# Reading an antibody interface with an acyl carrier protein

Target, a Streptomyces acyl carrier protein or one domain of it: MSTQQTKSTAEGTEAAHLDQVLAIVRAALGKPGLTPDDEVMDYGGTSLSVVLILSKLKNELGLGVDLRALDGSVTARSLVRASR

Starting antibody Fv: VH: EVKLHQSGAELVNPGASVKISCKAPGYDDTLERIEWVKQRPGHGLEWIGEIRPFFGKPNYNEKFKDKATFTADTSSNTAYMQLSSLTSDDSAVYYCAKTALIYWGQGTTVTVSS VL: DIELTQSPSSMYASLGERVTITCKASQDIDDKFNWFQQKPGKSPKTLIYHGNTLLDGVPSRFSGSGSGQDYSLIISSLEFEDMGIYYCLQGVKKDATFGGGTKLELK

This is the structural model for those sequences.
């Protein structure tokens, strides 16, 4: 339950969840071509869209996301990285 | 329709600093970035950088990292750009914009006197 | 940094003419490619968002195309109100870069 285990788990969680999170983000924005690094806010996203996406991540995938843990970007990848 | 309101024109001395404000009326989405653009006659448009008010984290075009400083006040929905060590090359119209440069402020003219 | 070479830098065109303005990137870029119009004394106005999406209220005579390094703005039939300066913009991961502009004038 050390730092090593947390790092390995975080990388595995990122890879395992990215496709699922991206699918939810794509559906929420109506943008099937969205990449994992595309900014939600650049593709029609709003704070309401983000709240709805976070709700779906929790309800459908069991992923809780703290927006304060983001690195300044709101993307499918950053949401996965900020999830727990 | 979203409109961004910028502070008024500035006439300033060389070597001084100026601070330009950019305010969205009413509700504003602090997760959206505010972007800053410079326009000089004959030089077109130049992207200065961006700040996302919720995070307070700026991202600068390398050309402007020693010239511009971005801040934001989320309680007033206002973003700021400070320009330092002004020279005649800094005389320009400065715009703020949001939503990937779809919504633009009216521009703030800065004139650096000789 | 990514450089955008916009061409032509200026042009004259007649009403009803098809106008093509091109923008070439120094490397492959993604679909974060925008086109802007600016009239004298006014703020820039976005026409095309993310390669080929026409913003609401922009006349259907405007269209965008391209991918990779090569992008074009097309005005199918020039109108008087289309005079002005046109800019391209890319916003790939690291930064945003404008093209040098194309001044479109009535012939």

The site combines the target's helical residues Met41, Asp42, Ser47, Val50, Leu67 and Arg68 with loop residues Asp38, Glu39, Tyr43 to Gly45, and Leu70 to Val74. Numbering is sequential along each chain, and residues without a heavy-chain or light-chain label belong to the target.

Every structure and binding effect here is a computed estimate, not a measurement. Each step is compared with the reference, the best design so far.

## Around the Gly72 loop and Met41

Step 1. Heavy-chain Arg52 pairs with Glu39 and grips Gly72, heavy-chain Phe54 touches Leu67 and Arg68, and heavy-chain Phe55 lies against Leu70, Gly72 and Val74. What do heavy-chain R52Y, F54E and F55L do?

Result: Little change in binding is expected, and the reference stays. The tyrosine hydrogen-bonds to Glu39, the glutamate finds no steady partner, and the leucine keeps only Leu70. New contacts, including heavy-chain Asn59 with the Gly72 backbone, may offset the losses.

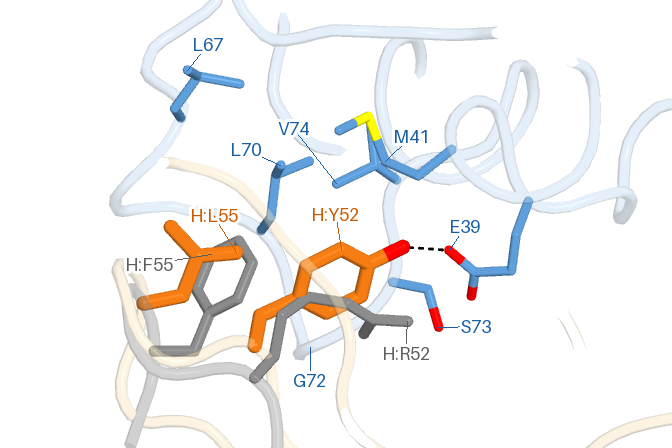
Heavy-chain R52Y and F55L near Glu39, Leu70 and Gly72, with old side chains gray, new ones orange and target residues blue. Each close-up shows one of several predicted models, with close polar atoms joined by dashes; the text follows the consensus of the predictions, so the two can differ.

Step 2. Heavy-chain Leu31 sits against Met41, Ser47 and Val50, and light-chain His50 against Tyr43. What if heavy-chain L31H and light-chain H50W accompany heavy-chain R52Y, at the Glu39 salt bridge?

Result: These swaps are expected to make about no difference and are not kept. The pose shifts: the new histidine meets Leu70, Gly72 and Val74, the tyrosine bonds to Glu39, and the tryptophan covers Asp42 to Gly44. One set of contacts seems to be traded for a comparable one.

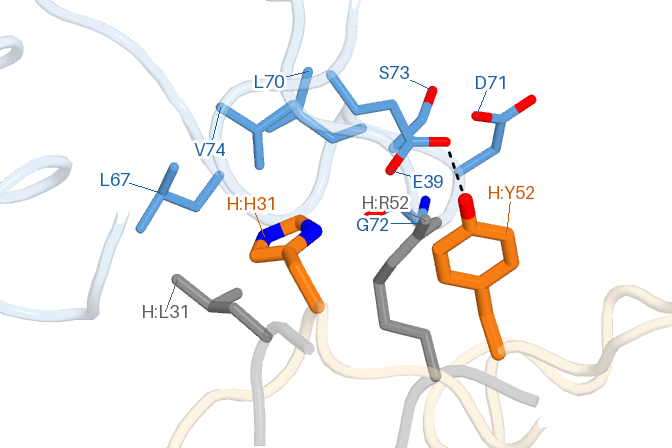
Heavy-chain L31H and R52Y with Glu39, Leu70, Gly72 and Val74.

Step 3. Heavy-chain Glu32 rests on Met41, and heavy-chain Ala100 on Asp42. How do the greasier heavy-chain E32F and A100V fare?

Result: The pair is expected to hurt. No reliable pose emerges, so crowding near Met41 or Asp42 is only a guess.

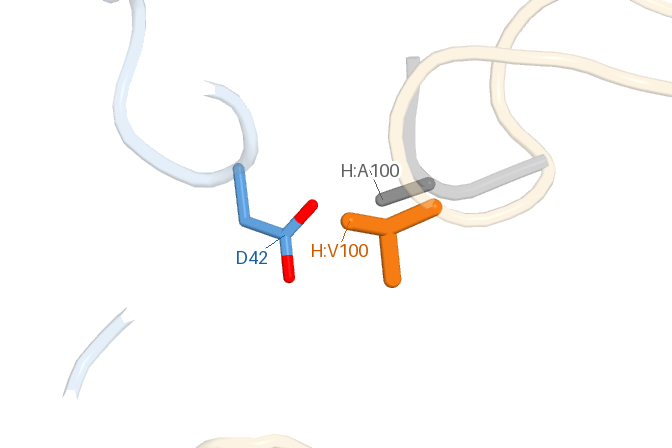
Heavy-chain A100V beside Asp42, overlaid on the reference pose.

Step 4. Heavy-chain Leu31 covers Met41 and Val50, while heavy-chain Phe55 covers Leu70 and Val74. What follows from heavy-chain L31G and F55R?

Result: Expect this to hurt badly. The placement becomes uncertain, plausibly because one nonpolar patch loses its cover while the other is offered a charge.

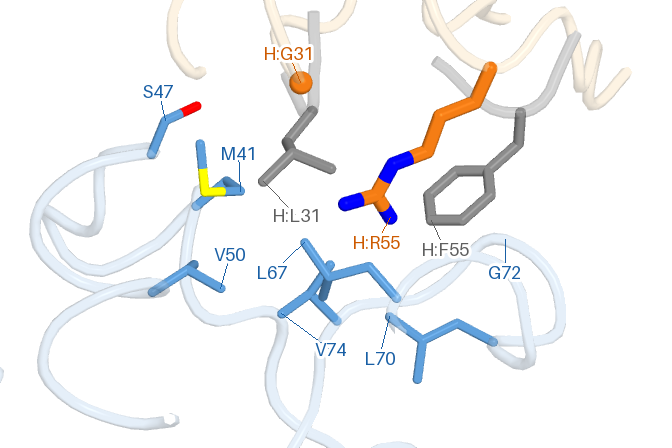
Heavy-chain L31G and F55R with Met41, Val50, Leu70 and Val74, overlaid on the reference pose.

## Asp42 and the Leu70 patch

Step 5. Heavy-chain Arg33 forms a salt bridge with Asp42, and light-chain Tyr49, in the framework, has no steady contact. What about heavy-chain R33S with light-chain Y49R?

Result: The combination is expected to hurt, and its pose is unresolved. Serine cannot make the salt bridge, and an arginine added elsewhere apparently does not compensate.

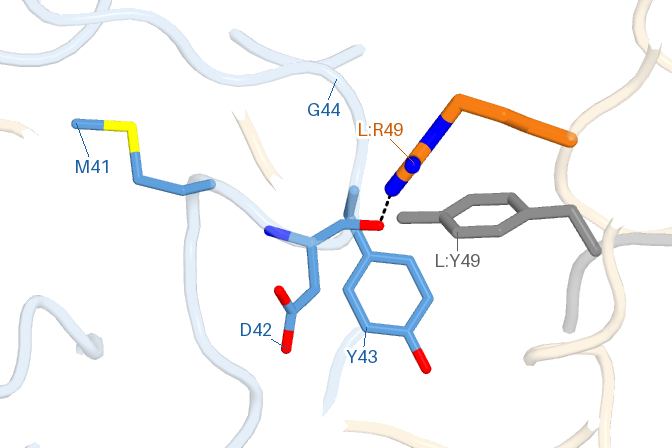
Light-chain Y49R with Met41, Asp42, Tyr43 and Gly44.

Step 6. Heavy-chain R33K, F55S and K57D alter, respectively, the Asp42 salt bridge, the packing on Leu70 and Val74, and a hydrogen bond to the Asp71 backbone. What is the effect?

Result: Together they are expected to hurt. Without a dependable pose, the suspects include lost nonpolar surface and a new negative charge near Asp71.

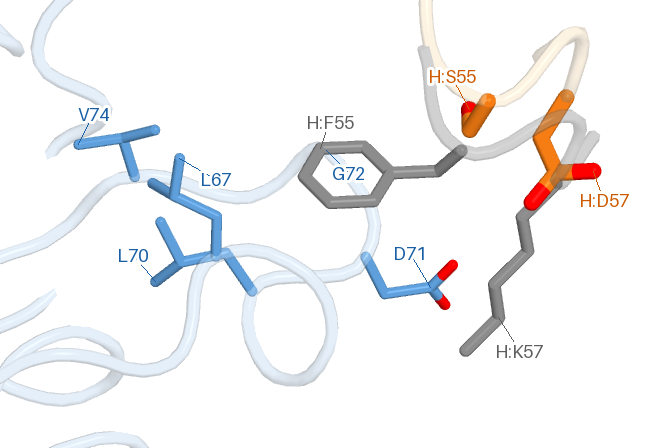
Heavy-chain F55S and K57D with Leu70, Asp71, Gly72 and Val74.

Step 7. Heavy-chain Phe55 spans Leu70 to Val74, heavy-chain Ala100 touches Asp42, and light-chain Tyr49 lacks a partner. How do heavy-chain F55V and A100N work with light-chain Y49H?

Result: This set is expected to hurt, and the model cannot place it confidently. Valine may be too short for the patch, though either other swap could be responsible.

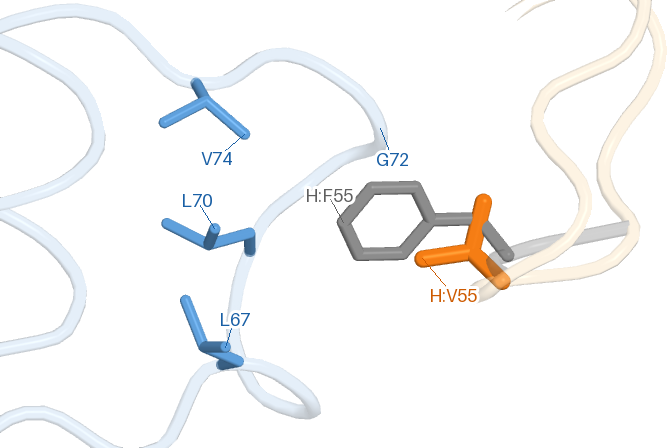
Heavy-chain F55V with Leu67, Leu70, Gly72 and Val74, overlaid on the reference pose.

Step 8. Heavy-chain Phe55 lies on that same patch, and heavy-chain Thr99 grazes Met41. What comes of heavy-chain F55W and T99Q?

Result: They are expected to help greatly, and this design becomes the reference. Tryptophan keeps the packing and hydrogen-bonds to the Leu67 backbone, while heavy-chain Arg33 gains a salt bridge to Glu39. The glutamine only brushes Met41 and Asp42, so the indole, a broad ring with an NH donor, is the likelier contributor.

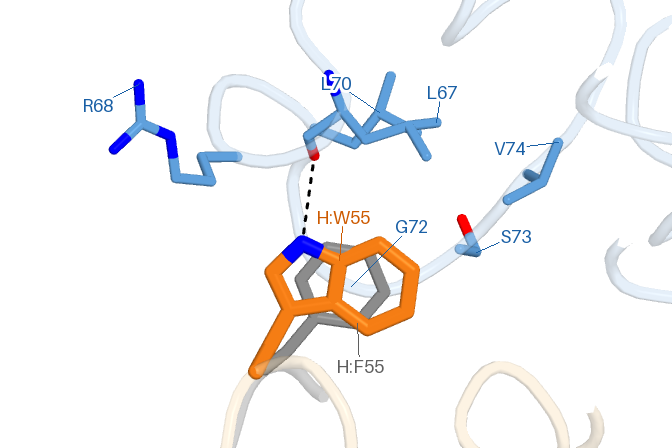
Heavy-chain F55W with Leu67, Leu70, Gly72 and Val74.

## Tyr43, Met41 and Ser47

Step 9. Heavy-chain Phe54 leans on Leu67 and Arg68, and light-chain Asp31 hydrogen-bonds to Tyr43. What happens with heavy-chain F54N and light-chain D31K?

Result: The swaps are expected to hurt severely, with no trustworthy pose. Lost ring packing and the charge reversal could both matter, but step 1 tolerated losing that ring in a different combination.

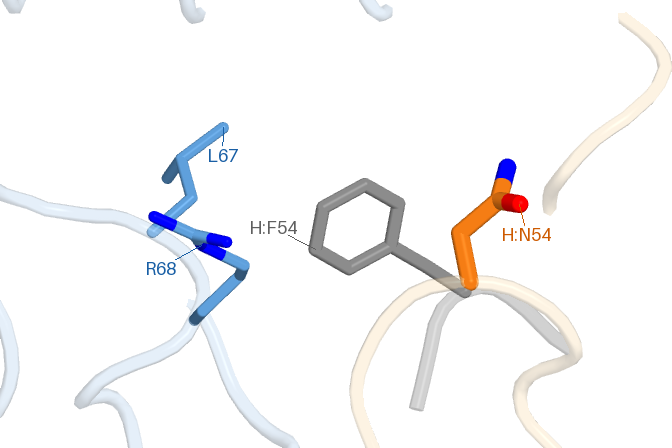
Heavy-chain F54N with Leu67 and Arg68, overlaid on the reference pose.

Step 10. Heavy-chain Glu32 touches Met41, whereas light-chain Ile29 and Asn52 make no steady contact. What do heavy-chain E32H and light-chain I29V and N52D bring?

Result: The trio is expected to help and is carried into the new reference. Histidine retains the Met41 packing and hydrogen-bonds to the Met41 and Gly45 backbones, and heavy-chain Trp55 adds a bond to the Leu70 backbone. The light-chain swaps still touch nothing steadily, so the gain probably comes from a compact ring that can donate hydrogen bonds, as glutamate ordinarily cannot.

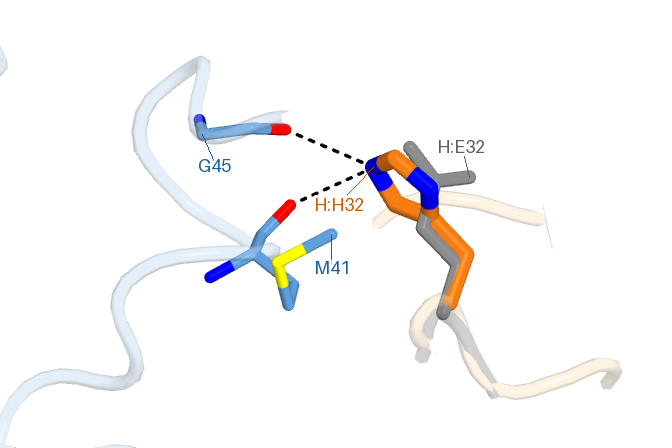
Heavy-chain E32H with Met41 and Gly45.

Step 11. Heavy-chain Asp29 initially bonded to Ser47 but now has no steady partner, like light-chain Thr53 and Asp95. How do heavy-chain D29F and light-chain T53E and D95P fare?

Result: They are expected to hurt. Only the glutamate reaches the target, grazing its Lys31. Heavy-chain Asp28 bonds to Ser47, and light-chain Asp31 loses its bond to Tyr43. These mixed changes do not clearly explain the decline.

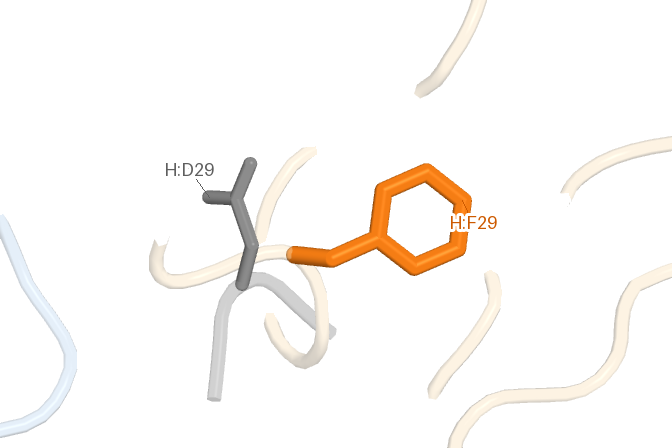
Heavy-chain D29F, with no target residue near enough to draw.

Step 12. Heavy-chain Leu31 contacts Met41, Ser47 and Val50, and light-chain Lys32 now pairs with Asp38 and bonds to Tyr43. What about heavy-chain L31D with light-chain K32L?

Result: This is expected to hurt greatly, and the pose is uncertain. Both swaps look mismatched, putting charge on a largely nonpolar patch and a hydrocarbon beside an acid.

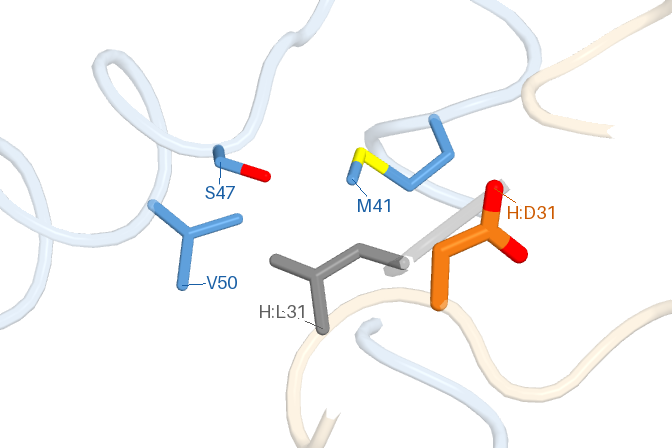
Heavy-chain L31D with Met41, Ser47 and Val50.

## From Glu39 to Leu67

Step 13. Heavy-chain Arg33 bridges Glu39 and Asp42, while heavy-chain Leu101 and light-chain Ala96 have no steady contacts. What do heavy-chain R33K and L101F do alongside light-chain A96V?

Result: Expect them to hurt. Lysine holds only Asp42, and the other new residues gain no partners. Heavy-chain Ala100 loses Asp42 and light-chain Asp31 loses Tyr43. Arginine's wider charged group probably spans the acids better.

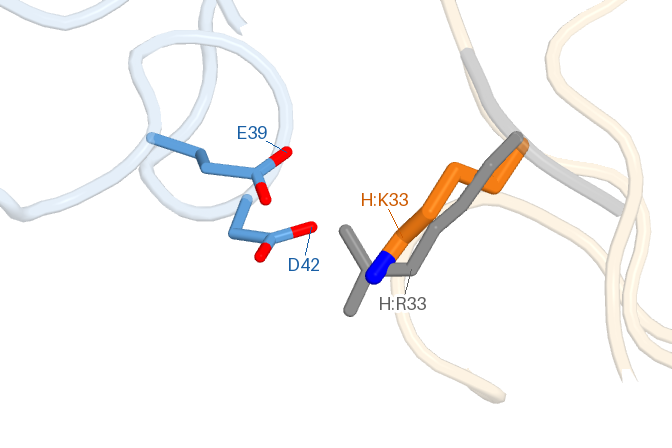
Heavy-chain R33K with Glu39 and Asp42.

Step 14. Heavy-chain Leu31 reaches Met41, Ser47 and Val50, and heavy-chain Phe54 reaches Leu67 and Arg68. What follows from heavy-chain L31V and F54T?

Result: Shortening both is expected to hurt heavily. No pose is convincing, but these β-branched side chains may fall short of their patches.

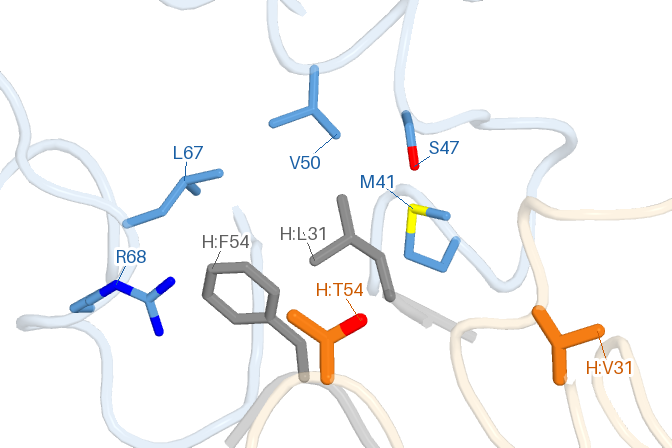
Heavy-chain L31V and F54T with Met41, Val50, Leu67 and Arg68, overlaid on the reference pose.

Step 15. Heavy-chain Trp55 covers Leu70, Gly72 and Val74 and bonds to the Leu67 and Leu70 backbones, while heavy-chain Ala100 touches Asp42. How do heavy-chain W55M and A100L compare?

Result: The pair is expected to hurt a great deal. The leucine still touches Asp42, but methionine merely skims Gly72, and contacts with Gly45, Ser47 and Leu67 drop away. Losing the indole probably loosens the wider interface.

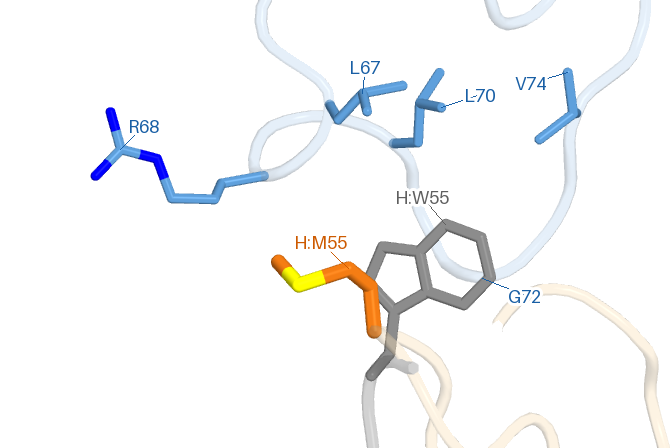
Heavy-chain W55M with Leu67, Leu70, Gly72 and Val74.

Step 16. Heavy-chain Leu31 occupies the Met41 and Val50 patch, and heavy-chain Trp55 the Leu70 patch. What is the effect of heavy-chain L31T and W55F?

Result: These swaps are expected to hurt sharply. Threonine has no steady contact, the restored phenylalanine touches only Gly72, and heavy-chain Phe54 leaves Leu67 and Arg68. Phenylalanine covered more in the starting design, suggesting that the two patches support each other.

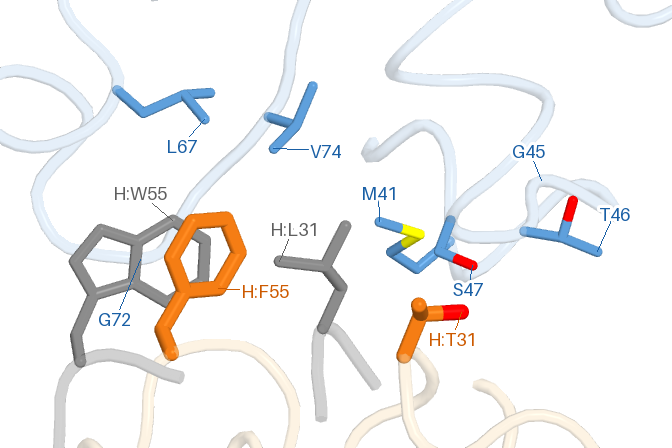
Heavy-chain L31T and W55F with Met41, Ser47, Gly72 and Val74.

Step 17. Heavy-chain His32 bonds to the Met41 and Gly45 backbones, and heavy-chain Trp55 to those of Leu67 and Leu70. What do heavy-chain H32K and W55H do?

Result: They are expected to hurt badly, leaving the placement in doubt. Both newcomers can donate hydrogen bonds, so shape and reach presumably matter too.

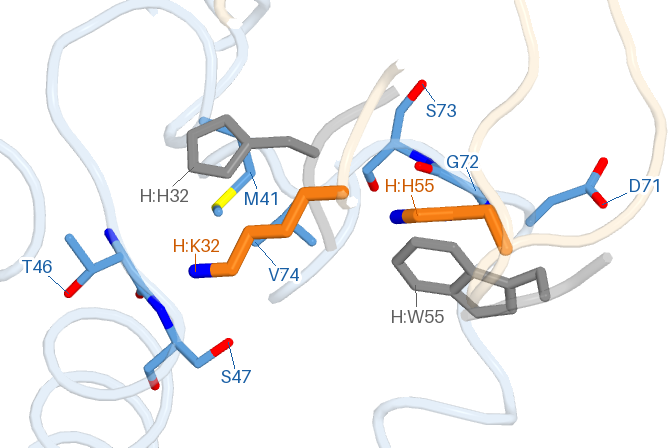
Heavy-chain H32K and W55H with Met41, Gly72 and Val74, overlaid on the reference pose.

## What the target wants

The best design comes from step 10 and carries heavy-chain E32H, F55W and T99Q with light-chain I29V and N52D. It is predicted to bind far better than the start, with moderate confidence in its interface.

Final sequence: VH: EVKLHQSGAELVNPGASVKISCKAPGYDDTLHRIEWVKQRPGHGLEWIGEIRPFWGKPNYNEKFKDKATFTADTSSNTAYMQLSSLTSDDSAVYYCAKQALIYWGQGTTVTVSS VL: DIELTQSPSSMYASLGERVTITCKASQDVDDKFNWFQQKPGKSPKTLIYHGDTLLDGVPSRFSGSGSGQDYSLIISSLEFEDMGIYYCLQGVKKDATFGGGTKLELK

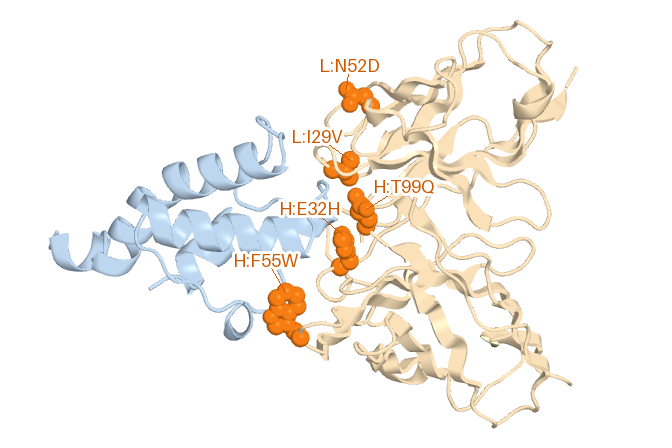
The final complex, with the target pale blue, the binder pale orange and side chains that differ from the start as orange spheres.

The predictions favor rings that combine packing with backbone hydrogen bonds: heavy-chain Trp55 along Leu67 to Val74, and heavy-chain His32 at Met41 and Gly45. They favor nonpolar cover from heavy-chain Leu31 on Met41 and Val50 and, less clearly, heavy-chain Phe54 on Leu67 and Arg68.

The target's acids suit positive partners, with heavy-chain Arg33 spanning Glu39 and Asp42 and light-chain Lys32 meeting Asp38. Heavy-chain Arg52 and Lys57 hold the Gly72 and Asp71 backbones, although tyrosine is tolerated in place of that arginine. Light-chain Asp31 and His50 engage Tyr43.

The predictions disfavor short or acidic side chains at heavy-chain 31, smaller replacements for heavy-chain Trp55, lysine or serine at heavy-chain 33, and added bulk at heavy-chain 100. Because every swap comes with others, each preference remains an inference.